User: The target is an antibiotic biosynthesis monooxygenase family protein from the Bacteroidota/Chlorobiota group.

Target sequence: MIARTWHGVVPIEKGDAYYEYLLKTGLNDYQHTEGNLGLQVLRRSEGDKMHYFLITFWDSYEAIKAFAGEDYEKARYYPEDKAYLIEFEPFVTHYEVLYPPKR

Starting minibinder: RSRVEILKDELYDLVKDAADREAAEELLRTMTLVDSLEELREAKVKLERIMREGNFDEDIREEFAEIMDEMQEVIEELQ

Predicted structure:
């Protein structure tokens, strides 16, 4: 099991709107992707910023590559992301899951 | 694919495996959301500074110079 992670930051006043934007732009599509095992959308406030951390779970790197392409470490952005993101990462980071969450 | 998107892809391929990971990330972050002429001009200045100040191999620096020449051509076409 592989965890694929991404981190971004939005202004605190856009914290709720950003979650609704993520719902609109396809969080549900992960659940219908072959080899996707689930996702978590996490956030925390820090002063005038809202941090977002996305974790998607996968059964193989082959499934990740089928989803994200051969350059699967590249973070991909929509033009609309510019309305929200004030900090973001050019790469997504992958981790081996040693102790998966209970169902 | 636009010429700006081609430049983004070239910069990604140039630095994705670079040893100076912090400088590589700053370089890529500078270009990721660029979509206007003014942003492209500002990005070019910033990219050149990041390459100069970062710890990059000479082969990376040489290829970067070619990408910056291409970027300048795109800037001039958009004026």
């Amino acid at each position: 099991m592989i965890a694929r992670t991404w981190h971004g930051v939005v202004p605190i006043e856009k914290g709720d709107a950003y979650y609704e934007y993520l719902l609109k732009t396809g969080l549900n599509d992960y659940q219908h992707t072959e080899g996707n095992l689930g996702l978590q959308v996490l956030r925390r406030s820090e002063g005038d910023k809202m941090h977002y951390f996305l974790i998607t779970f996968w059964d193989s790197y082959e499934a990740i590559k089928a989803f994200a392409g051969e350059d699967y470490e590249k973070a991909r952005y929509y033009p609309e992301d510019k309305a929200y993101l004030i900090e973001f990462e050019p790469f997504v980071t992958h981790y081996e899951v040693l102790y998966p969450p209970k169902r | 694919r636009s010429r700006v998107e081609i430049l983004k892809d070239e910069l990604y391929d140039l630095v994705k495996d670079a040893a100076d990971r912090e400088a590589a990330e700053e370089l890529l972050r500078t270009m990721t959301l660029v979509d206007s002429l003014e942003e492209l001009r500002e990005a070019k200045v910033k990219l050149e500074r990041i390459m100069r100040e970062g710890n990059f191999d000479e082969d990376i620096r040489e290829e970067f110079a070619e990408i910056m020449d291409e970027m300048q051509e795109v800037i001039e076409e958009l004026q």

Advisor: All the structures and binding effects discussed here come from computation rather than measurement.

User: What does L33E do, in the loop after the binder's second helix?

Advisor: Computed binding goes down sharply. In the starting design, Leu33 rests against the target's Tyr77 and Phe88, and its backbone forms a hydrogen bond with the target's Lys82. The mutant has no reliable predicted pose, so its contacts are unknown. A likely explanation is that charged glutamate is costly to take out of water and a poor partner for these aromatic rings.

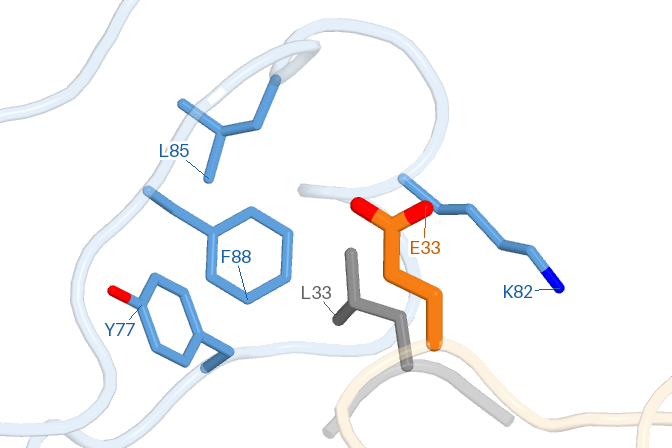
L33E, laid onto the earlier design's pose, is shown with the old side chain in gray, the new one in orange and the target's Tyr77, Lys82, Leu85 and Phe88 in blue. Here and below, any dashes link polar atoms that lie close in one sampled model; the text goes by what most predictions agree on, which may be fewer bonds.

User: And K16R, in the loop after the first helix?

Advisor: Computed binding goes down. The binder's Lys16 makes a salt bridge with the target's Asp71 and lies against its Phe91. Arginine keeps the positive charge, yet the mutant cannot be placed on the target with confidence, so no new contacts explain the loss. Its broad, flat tip may fit here less well than lysine's small amino group.

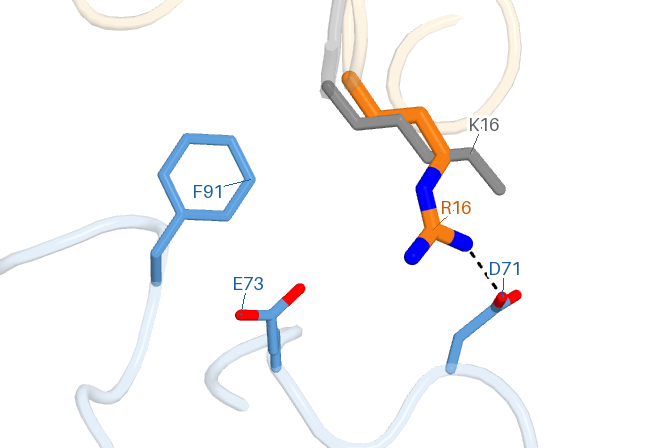
K16R is shown with the target's Asp71, Glu73 and Phe91.

User: What happens with L28S, on the second helix?

Advisor: There is a large drop in computed binding. The binder's Leu28 makes hydrophobic contact with the target's Pro90 and Phe91, while the serine mutant has no dependable pose. Serine is short and polar, so it probably cannot fill the space that leucine occupies against those rings.

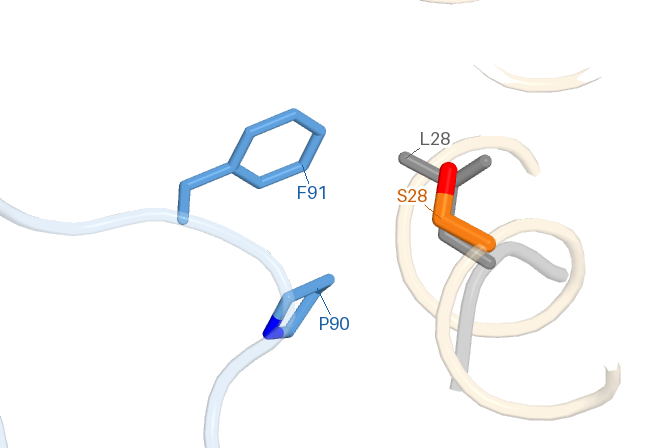
L28S is shown with the target's Pro90 and Phe91.

User: How does D9F fare, on the first helix?

Advisor: Computed binding falls a long way. The binder's Asp9 forms a salt bridge with the target's Lys74, and the prediction does not settle on a pose for the mutant. Phenylalanine has no charge to offer that lysine, which suggests that the ion pair is worth more here than added hydrophobic surface.

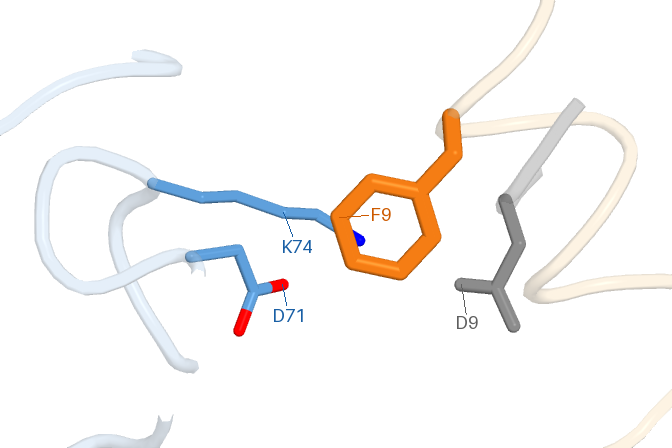
D9F is shown with the target's Asp71 and Lys74.

User: What about R21Y, on the second helix?

Advisor: It takes computed binding down. The binder's Arg21 lies against the target's Phe91. Tyrosine could in principle pack on that ring too, but the mutant's placement is uncertain, and the contacts leave the result unexplained. Arginine's flexible reach, or its charge next to an aromatic face, may matter.

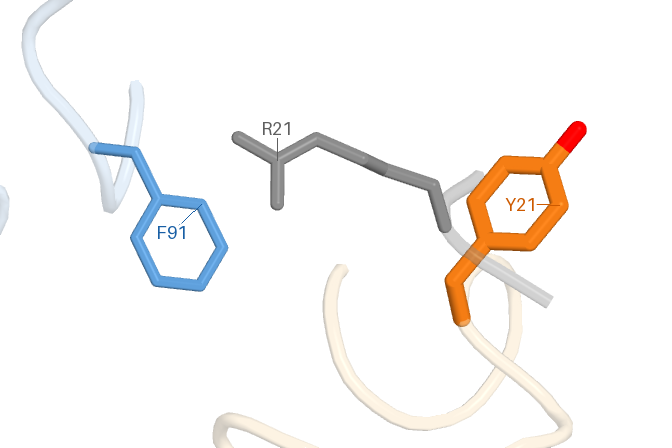
R21Y is shown with the target's Phe91.

User: What is the effect of Y12W, on the first helix?

Advisor: Computed binding goes up by a large margin. The binder's Tyr12 touches the target's Asp71, Lys74 and Phe91. Trp12 keeps Lys74 and Phe91, and in this mutant it meets Glu73 in place of Asp71. The larger indole ring probably covers more of the surface formed by Phe91 and the hydrocarbon stems of the charged side chains. Y12W is carried forward in the best design so far.

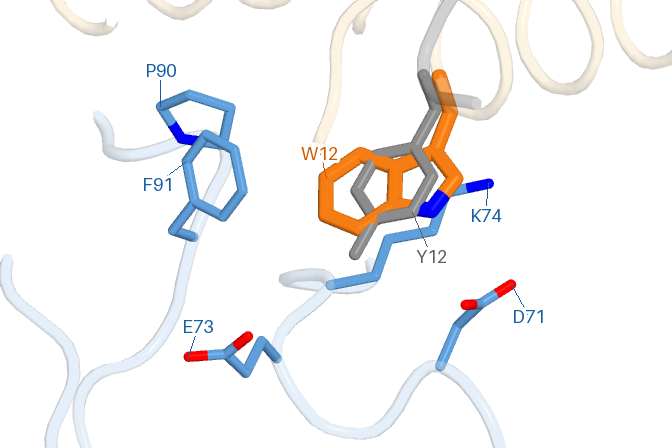
Y12W is shown with the target's Asp71, Glu73, Lys74, Pro90 and Phe91.

User: With Trp12 in place, what does L33F do?

Advisor: Computed binding goes up. In the Trp12 design, the binder's Leu33 contacts the target's Tyr77 and Phe88. Phe33 keeps both, extends to Asp81 and Lys82, and has the backbone hydrogen bond to Lys82 also seen in the starting design. Nearby, the binder's Arg29 gains contact with the target's Pro90. A larger side chain that is still nonpolar seems to fill this aromatic site more completely. The best design so far now carries both Y12W and L33F.

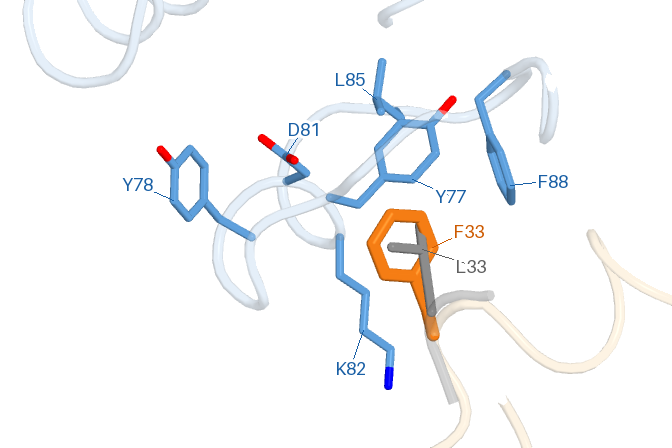
L33F is shown with the target's Tyr77, Tyr78, Asp81, Lys82, Leu85 and Phe88.

User: What comes of A65P, on the fourth helix?

Advisor: Computed binding stays about the same, and the mutation is not kept. Neither Ala65 nor Pro65 in the binder makes lasting contact with the target. Proline tends to disrupt helices, so this result should not be read as evidence that the fold is equally stable.

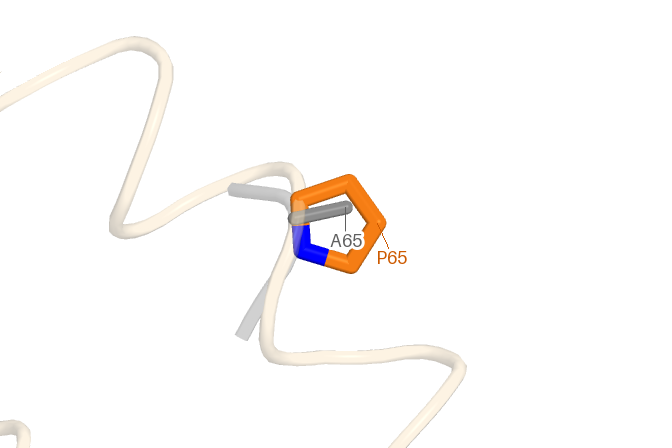
A65P is shown, with no target residue near enough to draw.

User: What does K16E give?

Advisor: Computed binding goes down from the best design so far. The binder's Lys16 pairs with the target's Asp71, whereas Glu16 puts a negative charge beside that aspartate. The binder's Trp12, which also touches Asp71 in the current design, loses that contact, and the salt bridge from the binder's Asp35 to the target's Lys82 disappears. Repulsion is a plausible cause. Since arginine also does worse, the position seems to favor lysine's shape as well as its charge.

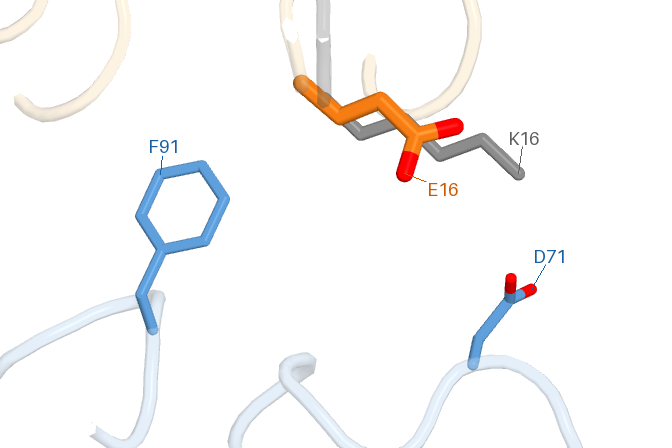
K16E is shown with the target's Asp71 and Phe91.

User: And R41K, on the third helix?

Advisor: Computed binding is essentially unchanged. The swap preserves the positive charge, and neither side chain holds a contact with the target. The binder keeps Arg41.

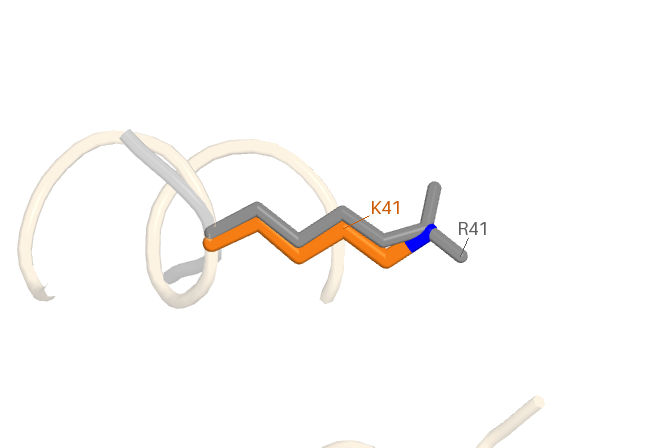
R41K is shown, with no target residue in range.

User: How about E62R, on the fourth helix?

Advisor: It leaves computed binding roughly where it is. The charge is reversed, but both Glu62 and Arg62 stay clear of the target, probably leaving no partner to attract or repel. The binder retains Glu62.

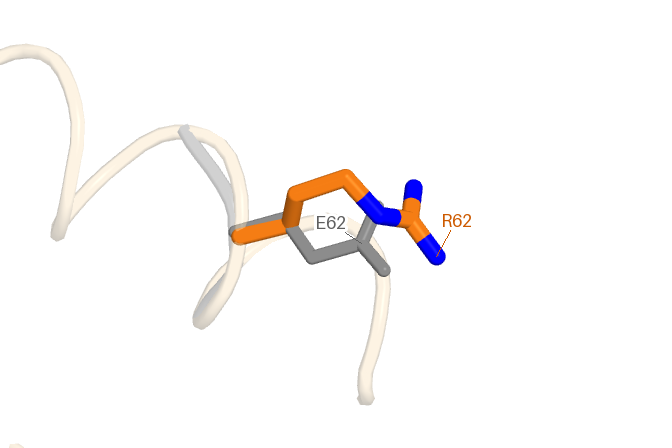
E62R is shown, without any target residue close by.

User: What does D57S do, in the loop before the fourth helix?

Advisor: Computed binding holds about level. Serine removes a negative charge, but this binder position has no consistent contact with the target before or after the mutation. Asp57 stays.

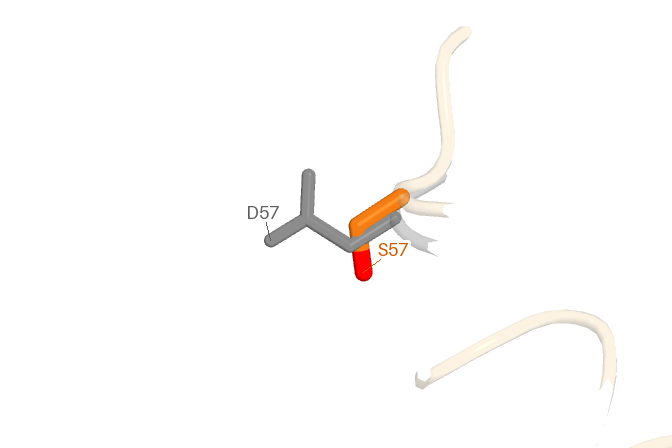
D57S is shown, with the target too distant to draw.

User: What happens with D9K?

Advisor: This mutation sends computed binding down. The binder's Asp9 pairs with the target's Lys74, while Lys9 finds no stable partner. The salt bridges from the binder's Lys16 to the target's Asp71 and from its Asp35 to the target's Lys82 go too, so the disturbance reaches beyond the mutated position. Phenylalanine and lysine both remove the acidic group, which points to a need for negative charge opposite Lys74.

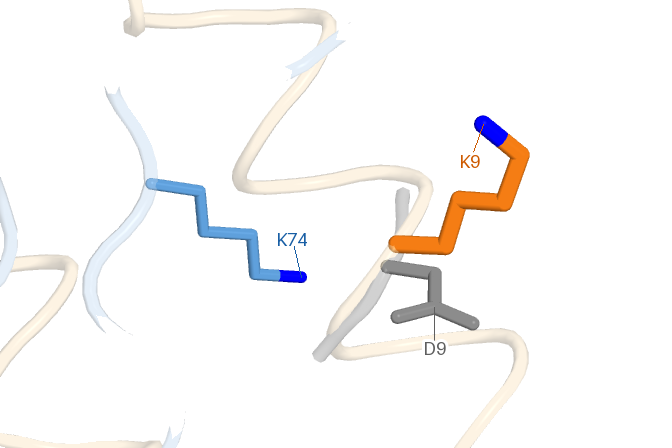
D9K is shown with the target's Lys74.

User: And F33Y?

Advisor: Computed binding drops steeply. The binder's Phe33 contacts the target's Tyr77, Asp81, Lys82 and Phe88, and its backbone bonds to Lys82. Tyr33 retains only the packing against Lys82 and Phe88. The binder's Trp12 also parts from the target's Asp71, and its Arg29 from Phe88. Tyrosine adds just a hydroxyl group, which may be too long or too polar for the site. Together with the glutamate and leucine results, this suggests a preference for a fully nonpolar side chain of about phenylalanine's size. Phe33 is retained.

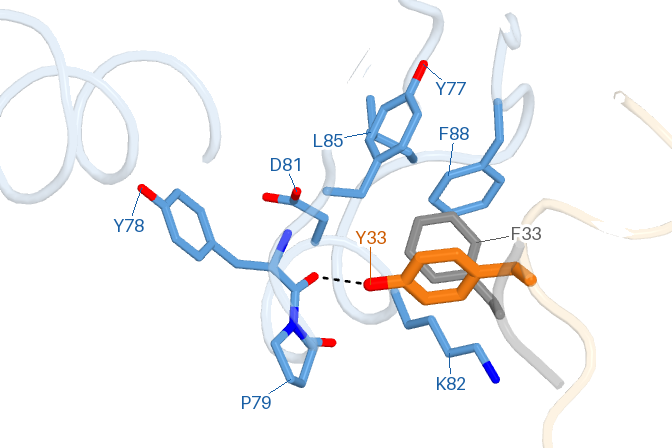
F33Y is shown with the target's Tyr77, Tyr78, Pro79, Asp81, Lys82, Leu85 and Phe88.

User: What is the effect of K8R, on the first helix?

Advisor: Computed binding hardly moves. Although it neighbors Asp9, the binder's position 8 has no persistent target contact as either lysine or arginine. The binder's Phe33 picks up a contact with the target's Leu85, but with no clear benefit, so the mutation is not carried forward.

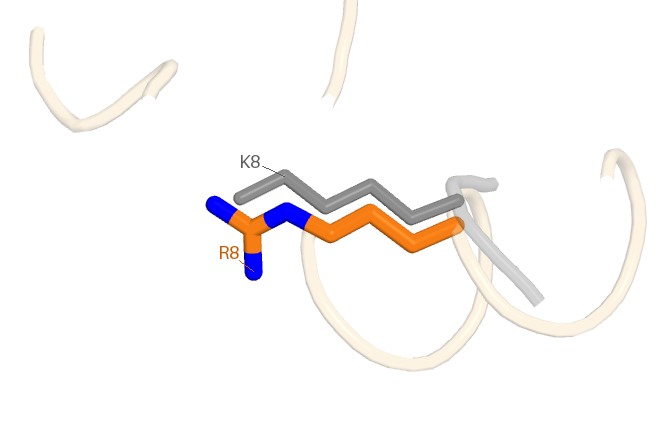
K8R is shown, with no target residue close enough to include.

User: How does L28F turn out?

Advisor: Computed binding goes down heavily. The binder's Leu28 sits against the target's Pro90 and Phe91. Phe28 keeps Pro90 but leaves Phe91, touching Tyr77 and Phe88 instead. The binder's Trp12 gains the target's Pro90 and loses Asp71, its Lys16 loses the salt bridge to Asp71, and its Arg21 comes off Phe91. The bigger ring seems to shift how the binder sits, and the new contacts apparently do not make up for the lost ones. With serine also doing much worse, leucine looks like a close match for the space.

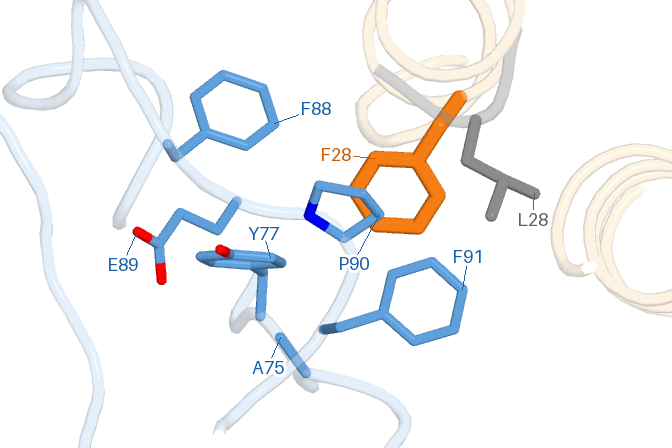
L28F is shown with the target's Ala75, Tyr77, Phe88, Glu89, Pro90 and Phe91.

User: Which design is best overall?

Advisor: It is the one carrying Y12W and L33F. Its computed binding is far above that of the starting design, and its interface is predicted with confidence.

Final sequence: RSRVEILKDELWDLVKDAADREAAEELLRTMTFVDSLEELREAKVKLERIMREGNFDEDIREEFAEIMDEMQEVIEELQ

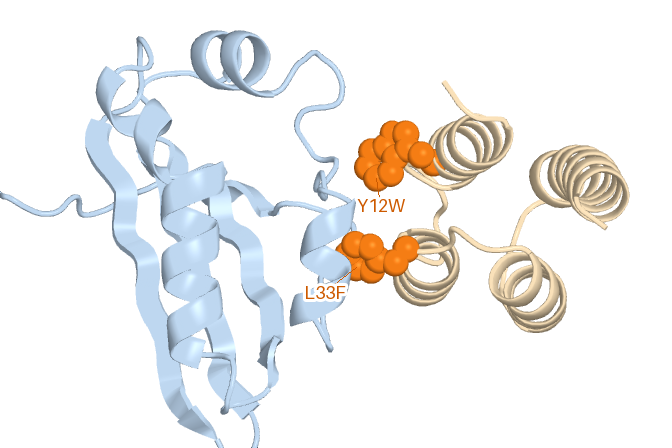
The final complex is shown with the target in pale blue, the binder in pale orange and the side chains changed by Y12W and L33F as orange spheres.

User: What does this target want from a binder?

Advisor: The predictions favor well-fitted hydrophobic side chains against the target's Tyr77, Phe88, Pro90 and Phe91, flanked by complementary charges. On the binder, that means tryptophan at position 12 against Phe91 and Lys74, leucine at 28 against Pro90 and Phe91, and phenylalanine at 33 against Tyr77, Phe88 and their neighbors. They also favor aspartate at 9 opposite the target's Lys74, lysine at 16 opposite Asp71, and arginine over tyrosine at 21 beside Phe91.

The binder's Glu25, Arg29 and Thr32 add packing, its Asp35 and Glu39 pair with the target's Lys82, and its Asp13 sits near the like-charged Asp71. None of these is mutated here, so their importance is untested. The mutations at binder positions 8, 41, 57, 62 and 65, which lack steady target contact, make little predicted difference.

The predictions argue against a polar or charged tip at 33, a much smaller or bulkier side chain at 28, and removing or reversing the charges at 9 and 16. Even conservative swaps such as K16R and F33Y lower computed binding, so the favored design matches this surface in shape as well as chemistry.